A binder for this GST C-terminal domain-containing protein from Apocrita faces a problem of mixed chemistry. The site is largely helical, with aliphatic and aromatic side chains lying among arginines, glutamates and amides. Covering the nonpolar groups is generally favorable, but it also strips water from their polar neighbors, which then need new partners.

Target sequence: MVLCSIECVQRISEYLDVSPGKLYVSENNTVATSGLVNNQSTEGFSTIVQALVKNSKYPAILGDDAVTQALTRQWLEYAVLCVNYADNSANEKRVLKELNTVLKMSTYVSGTKKTIADATLYYAVHGIMQRLTPQEKAEHVHLSRWFDNMQQDEKLRQTMDLINFNMMHLYL

The starting design is an 80-residue minibinder with three helices: SELDKLTDDELIEKAYDTFREIRKVRRELKNSKDPKEREKLANELQSELAKLEKEVASLKFRGLYTESVFQRLFDMLMQN

Folding the sequences together gives this model.
């Protein structure tokens, strides 16, 4: 499972082709970096991710307008505060149900266009998705569609396993 | 930091206040059609989300990030 702290920031920075600076965990038990914004330390997962996007060649991946950007921040917080800490079966089931419900009505988590929130959530749920049976994948069909679509981007996937969704049709 | 000065109960209540404000702003944003009002609400939502991140980090440092706080976050993101 990819943590929505140092490791996740590293994968996002590689996806965006930008340097994350020197990553560490602050006294407040949050991810932090130095060297990303001049000489100042930047603290907080969502704050760092937003800064990485701003430093990248893809500033629009935060969202095209203020509303989409706010929803994108909301999903970044969900990833770090909820998904990253879903450490038991009941909480994992809540995450799967929540994301599946949202993705029933939306192509991507923030709307009609992919944002950095989709990339972040892809990393955050990869381990959960890898453990699902074909029946469980079918029970969360909208999430499975979204995940399978996201993982086809080799730049996004990097070294992570390609998860098999071929058998879920038997339960649809 | 400012959060370090709060008692455990004060920190928990502050985090719940931030959750409630996030839900309020999301409802207002859902109901608004004025582009300028929507931009203002989006900026408020980002500000409150930044507050929440720091408050939850402090709760976790103290061992107070409990199931009830976690469930409140799910309700915030699902319901509005």
């Amino acid at each position: 499972m990819v943590l929505c702290s140092i490791e996740c920031v590293q994968r996002i920075s590689e996806y965006l082709d930008v340097s994350p600076g020197k990553l560490y965990v602050s006294e407040n038990n949050t991810v932090a970096t130095s060297g990303l914004v001049n000489n100042q330390s930047t603290e907080g997962f969502s704050t760092i991710v937003q800064a990485l996007v701003k430093n990248s060649k893809y500033p629009a991946i935060l969202g095209d307008d203020a509303v989409t950007q706010a929803l994108t921040r909301q999903w970044l917080e969900y990833a770090v505060l909820c998904v990253n800490y879903a450490d038991n079966s009941a909480n994992e089931k809540r995450v799967l149900k929540e994301l599946n419900t949202v993705l029933k009505m939306s192509t991507y988590v923030s709307g009609t266009k992919k944002t950095i929130a989709d990339a972040t959530l892809y990393y955050a749920v990869h381990g959960i998705m890898q453990r699902l049976t074909p029946q469980e994948k079918a029970e969360h069909v909208h999430l499975s569609r979204w995940f399978d679509n996201m993982q086809q981007d080799e730049k996004l996937r990097q070294t992570m396993d390609l998860i098999n969704f071929n058998m879920m049709h038997l339960y649809l | 930091s400012e959060l370090d000065k709060l008692t455990d109960d004060e920190l928990i209540e502050k985090a719940y206040d931030t959750f409630r404000e996030i839900r309020k702003v999301r409802r207002e944003l859902k109901n608004s059609k004025d582009p300028k009002e929507r931009e203002k609400l989006a900026n408020e939502l980002q500000s409150e989300l930044a507050k929440l991140e720091k408050e939850v980090a402090s709760l976790k440092f103290r061992g107070l990030y409990t199931e009830s706080v976690f469930q409140r976050l799910f309700d915030m993101l699902m319901q509005n």

All structures and binding outcomes described here are computed, and none has been measured in the laboratory. Each design is made from the best design so far and compared with it.

## Design 1: F61K

F61K — predicted call: better. In the binder's second helix, F61 only grazes target E27, whereas the lysine lies against target N28. Binder Y65 also gains contact with target L81. A flexible, positively charged side chain probably suits this polar, acidic edge better than a phenyl ring does. The substitution is carried forward.

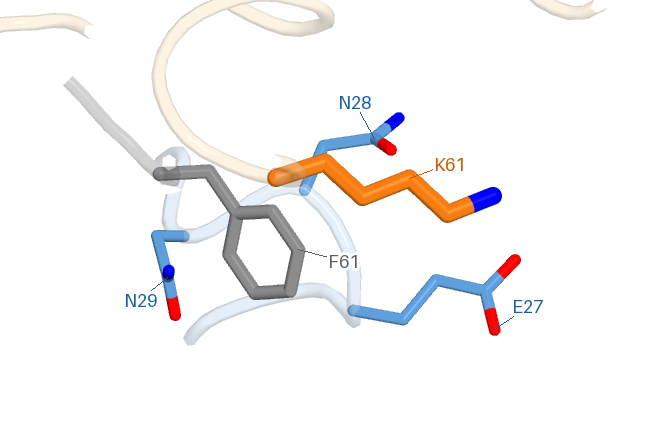
F61K beside target E27, N28 and N29, with the old side chain gray, the new one orange and target residues blue. Each close-up shows one of several predicted models, with close polar atoms joined by dashes; some don't hold up in repeat predictions, and the text doesn't count them.

## Design 2: E39W

With E39W, the binder is expected to bind far less tightly. Both glutamate and tryptophan at this second-helix position merely brush target A66, so local contacts do not explain the drop. Elsewhere, binder E53 loses its hydrogen bond to the backbone of target T47, and binder A57 leaves target N28. E39 stays.

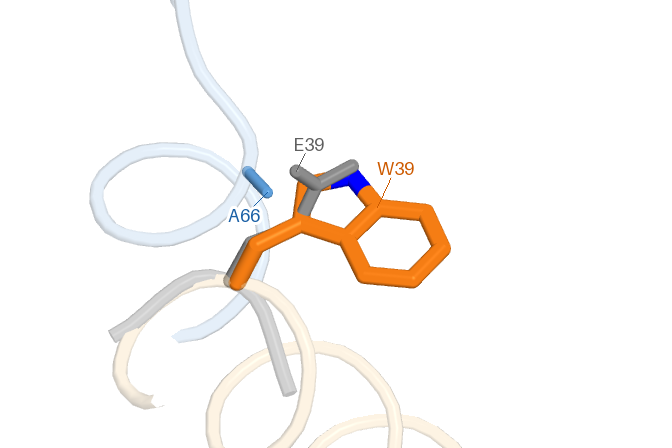
E39W beside target A66.

## Design 3: L49F

Variant L49F is similar in predicted affinity to the best design so far. From the middle of the second helix, either side chain rests against target R73, Q74 and E77. The hydrocarbon stems of these polar residues apparently accept a ring as readily as a branched chain. Leucine is retained.

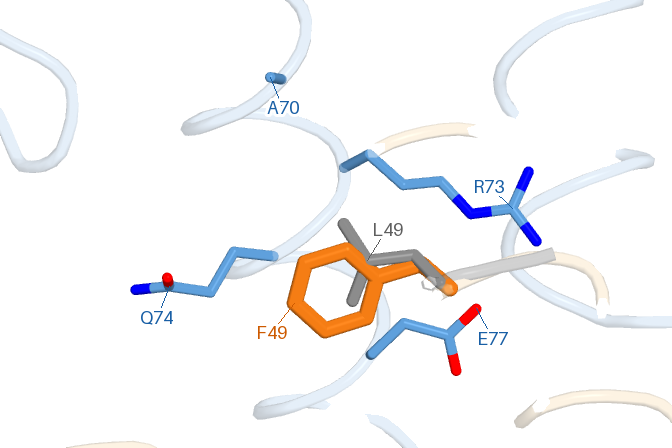
L49F with target A70, R73, Q74 and E77.

## Design 4: E53Q

For E53Q, the predicted call is far worse. Binder E53, on the second helix, hydrogen-bonds to the backbone of target F45, S46 and T47 and to the T47 side chain, and forms a salt bridge with target R73. With glutamine, the binder cannot be placed reliably. The amide is similar in size but neutral, and it trades an acceptor oxygen for a donor, probably a poor match for clustered backbone NH groups. E53 stays.

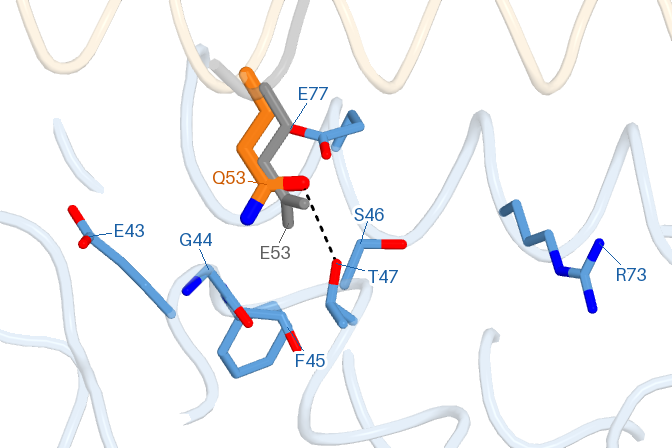
E53Q with target residues E43 through T47, R73 and E77.

## Design 5: Q46L

With Q46L, binding is expected to be much weaker. The second-helix glutamine rests on target A70, and leucine reaches target R73 as well, but the whole binder shifts. Binder F19 gains target L81 and C82, while binder E53 loses its contact with target G44 and its bond to the F45 backbone. The added packing seems not to repay that disturbance, and the substitution is set aside.

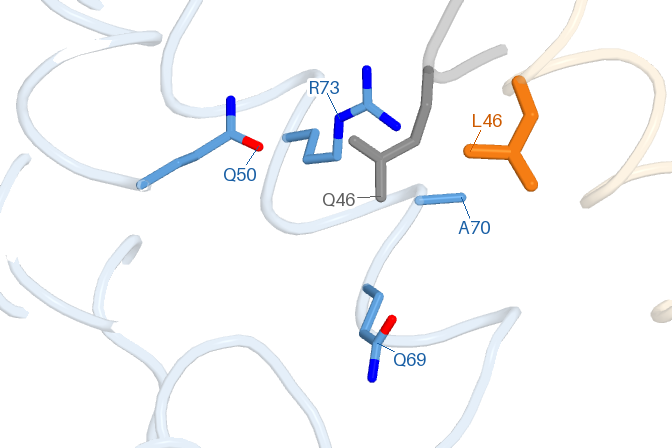
Q46L with target Q50, Q69, A70 and R73.

## Design 6: E53V

Variant E53V has far lower predicted affinity than the best design so far. No dependable bound arrangement emerges. Valine's short, nonpolar side chain can replace neither the glutamate's hydrogen bonds to target F45, S46 and T47 nor its pairing with target R73. Taken with E53Q, this suggests that the carboxylate itself matters, and E53 is kept.

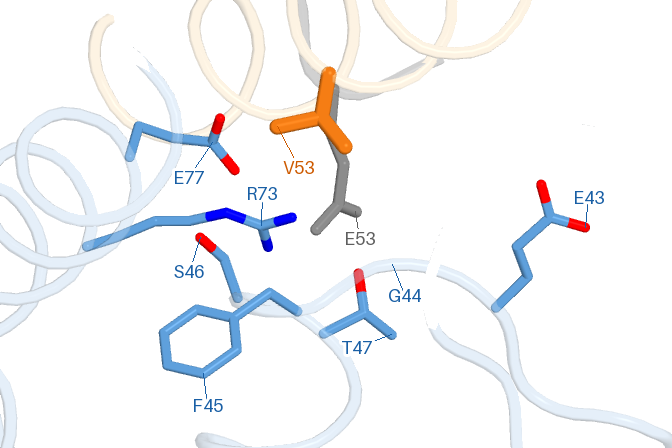
E53V laid onto the earlier design's pose, with target E43 through T47, R73 and E77.

## Design 7: L49N

L49N — predicted call: far worse. Leucine covers target R73, Q74 and E77, whereas the asparagine variant has no well-defined position on the target. Since phenylalanine is tolerated, the likely fault is that a short amide offers too little nonpolar surface and is costly to bury. L49 stays.

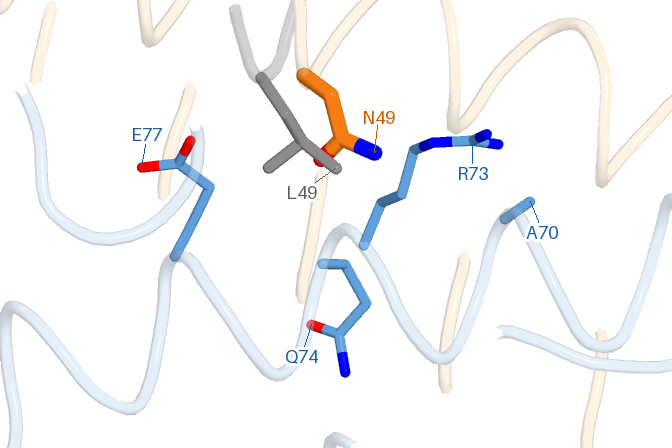
L49N with target A70, R73, Q74 and E77.

## Design 8: Y65F

With Y65F, the binder is expected to bind about as tightly. In the loop between the second and third helices, Y65 touches target L81 and Y85 and hydrogen-bonds to the L81 backbone. Phenylalanine keeps only the Y85 contact. The hydroxyl appears dispensable, although repacking by binder F74 and L77 may compensate. Tyrosine is retained.

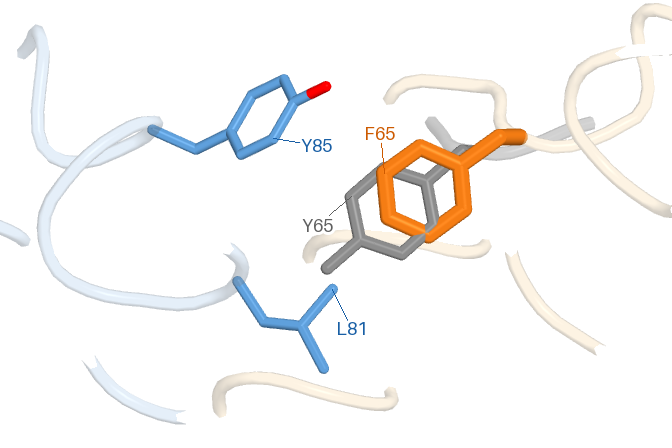
Y65F beside target L81 and Y85.

## Design 9: Q71M

Variant Q71M roughly matches the best design so far in computed affinity. The third-helix glutamine hydrogen-bonds to target N91, while methionine simply leans against it. A salt bridge between binder D75 and target R94 also disappears. These polar links may gain little over their alternatives with water. Q71 stays.

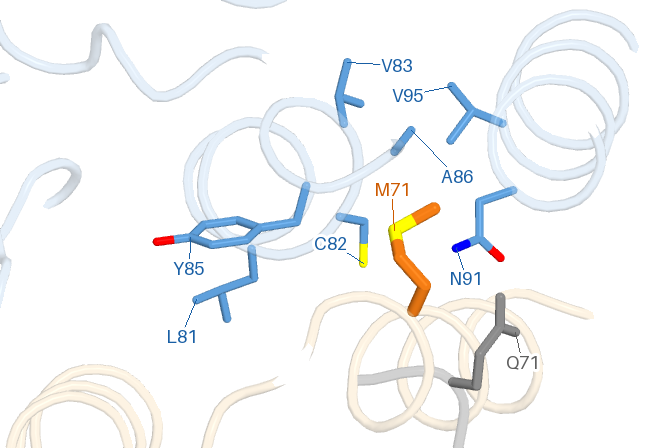
Q71M among target residues including C82, Y85, N91 and V95.

## Design 10: F70K

For F70K, the predicted call is better. F70, on the third helix, has no consistent partner, but lysine lies against target Y85. Binder E67 gains a hydrogen bond to that tyrosine, and binder F74 gains target Y85 and N91 while leaving Y78. Lysine's methylene chain and positive charge both suit an aromatic ring, which may help organize these contacts. K70 is carried forward alongside K61.

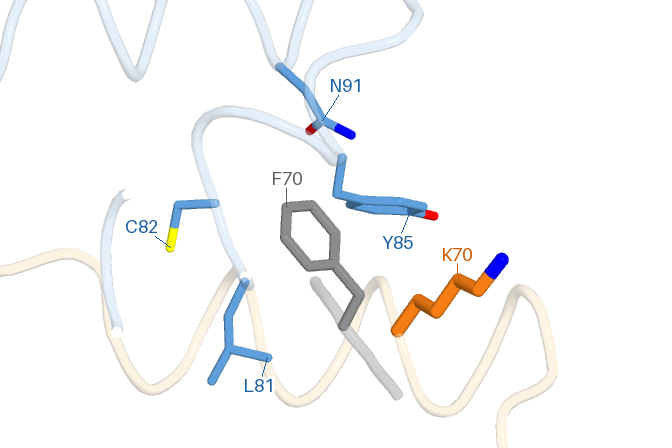
F70K with target L81, C82, Y85 and N91.

## Design 11: L49Q

With L49Q, the binder is expected to bind far less tightly. The leucine's seat on target R73, Q74 and E77 gives way to an uncertain placement of the whole binder. Glutamine is longer than asparagine yet also fails, pointing to polarity more than reach as the problem. Leucine remains.

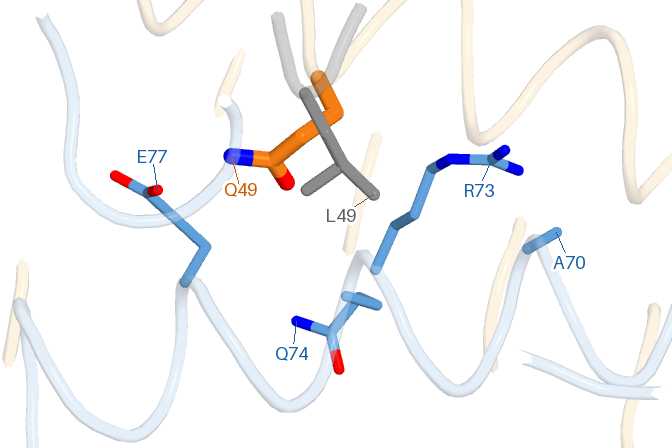
L49Q with target A70, R73, Q74 and E77.

## Design 12: R38D

Variant R38D shows similar predicted affinity to the best design so far. Early in the second helix, arginine contacts target V67, which the shorter aspartate scarcely reaches. Tolerance of a charge reversal suggests a peripheral position with little electrostatic role. R38 stays.

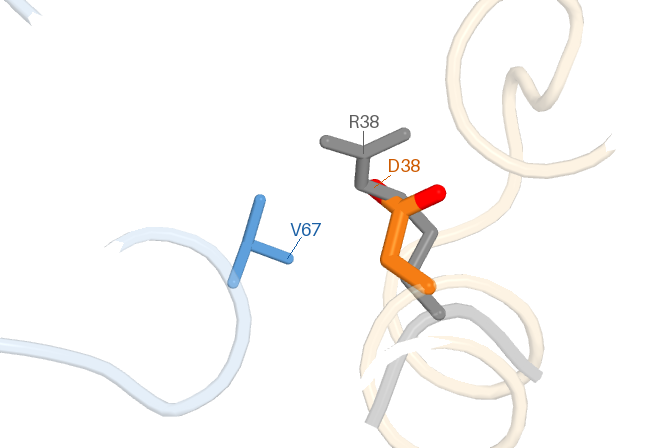
R38D beside target V67.

## Design 13: M78S

M78S — predicted call: no clear difference. In the binder's C-terminal tail, methionine spreads across target Y78, C82, R94 and E98. Serine gives up that packing and hydrogen-bonds to target E98. The new bond may offset the lost surface, or the packing may be worth less than it appears. Methionine is retained.

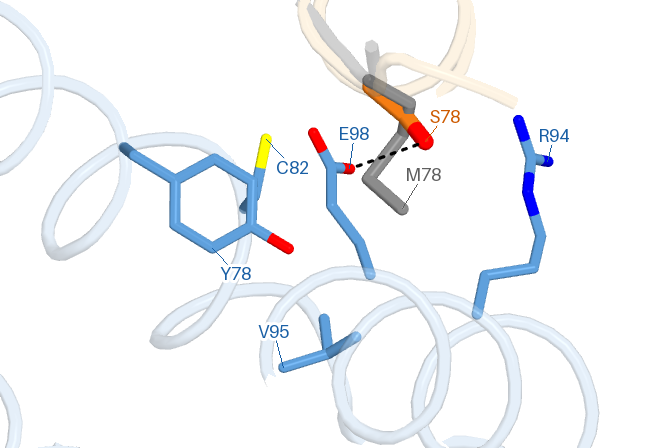
M78S with target Y78, C82, R94, V95 and E98.

## Design 14: Q46L and L52I

With Q46L and L52I together, the binder is expected to bind more tightly. Both lie on the second helix. Where Q46 meets only target A70, leucine spans Q69, A70 and R73. Where L52 skims target L81, isoleucine settles against target E77. Binder K60 gains hydrogen bonds to target T30 and the N29 backbone, while binder E53 loses its salt bridge with target R73.

Q46L alone fares far worse in design 5, so its effect appears to depend on context. Isoleucine may help the helix accommodate it, but K70 is also new since that design, and neither substitution can be credited separately. Both are carried forward.

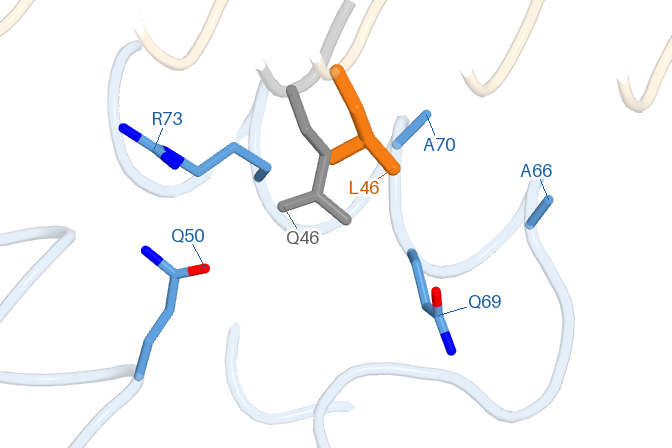
Q46L with target Q50, A66, Q69, A70 and R73.

## Design 15: A50Y

Variant A50Y is level with the best design so far in predicted affinity. The second-helix alanine hardly reaches target R73. Tyrosine lies against target R73 and Q50 and hydrogen-bonds to the latter, and binder E53 regains its salt bridge. Binder L46 loses target Q69, however, and binder L77 loses target E77, so the changes may cancel. A50 stays.

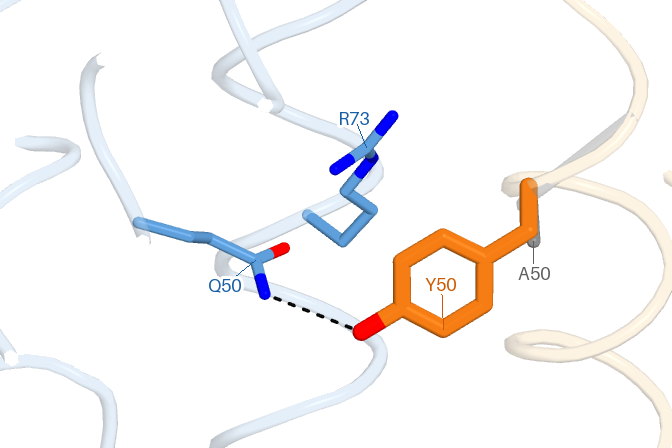
A50Y beside target Q50 and R73.

## Design 16: L77M and Q79T

For L77M with Q79T, the predicted call is no real difference. At the end of the third helix, methionine keeps the leucine's contacts with target E77, Y78, L81 and C82 and adds Q74. In the tail, threonine preserves a backbone hydrogen bond to target E98 and adds a side-chain one, but lacks the glutamine's packing against target W75 and E98. The exchange seems even, and neither substitution is kept.

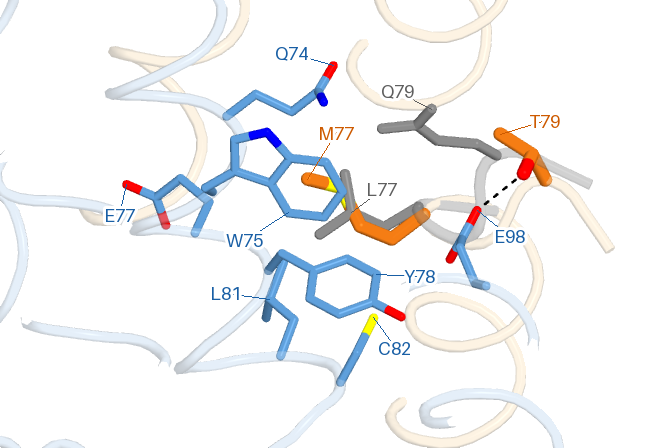
L77M and Q79T with target Q74, W75, E77, Y78, L81, C82 and E98.

## Design 17: Q71E

With Q71E, the binder is expected to bind about as tightly. Glutamine now rests on target Y85 as well as hydrogen-bonding to target N91, whereas glutamate only brushes Y85. As with Q71M, losing the N91 bond appears to cost little. Q71 stays.

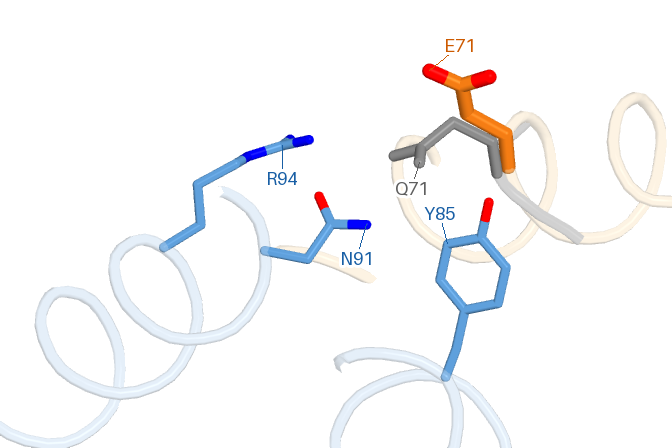
Q71E with target Y85, N91 and R94.

## What the site favors

The best design overall is design 14, which carries Q46L, L52I, F61K and F70K and is predicted to bind far better than the start.

Final sequence: SELDKLTDDELIEKAYDTFREIRKVRRELKNSKDPKEREKLANELLSELAKIEKEVASLKKRGLYTESVKQRLFDMLMQN

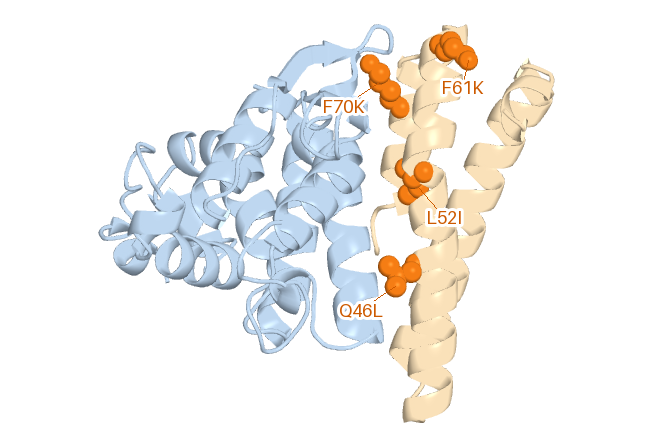
The final complex, with the target pale blue, the binder pale orange and the side chains that differ from the start as orange spheres.

The predictions favor two anchors on the binder's second helix. Position 53 calls for glutamate, directed at the backbone of target F45, S46 and T47; its salt bridge appears secondary, since the best design lacks it. Position 49 calls for a sizable nonpolar side chain, leucine or phenylalanine, against target R73 and Q74.

Around these anchors, the predictions prefer lysine to phenylalanine at binder positions 61 and 70, and support L46 in the company of I52 and K70. Binder F74 and L77 cover the surface around target C82 in the modelled complex, although F74 is never varied. Binder positions 38, 50, 65, 71 and 78 accept the substitutions tried without predicted gain, even when contacts are added. The changes to avoid are amides at 49, loss of the carboxylate at 53, tryptophan at 39, and leucine at 46 without its accompanying substitutions.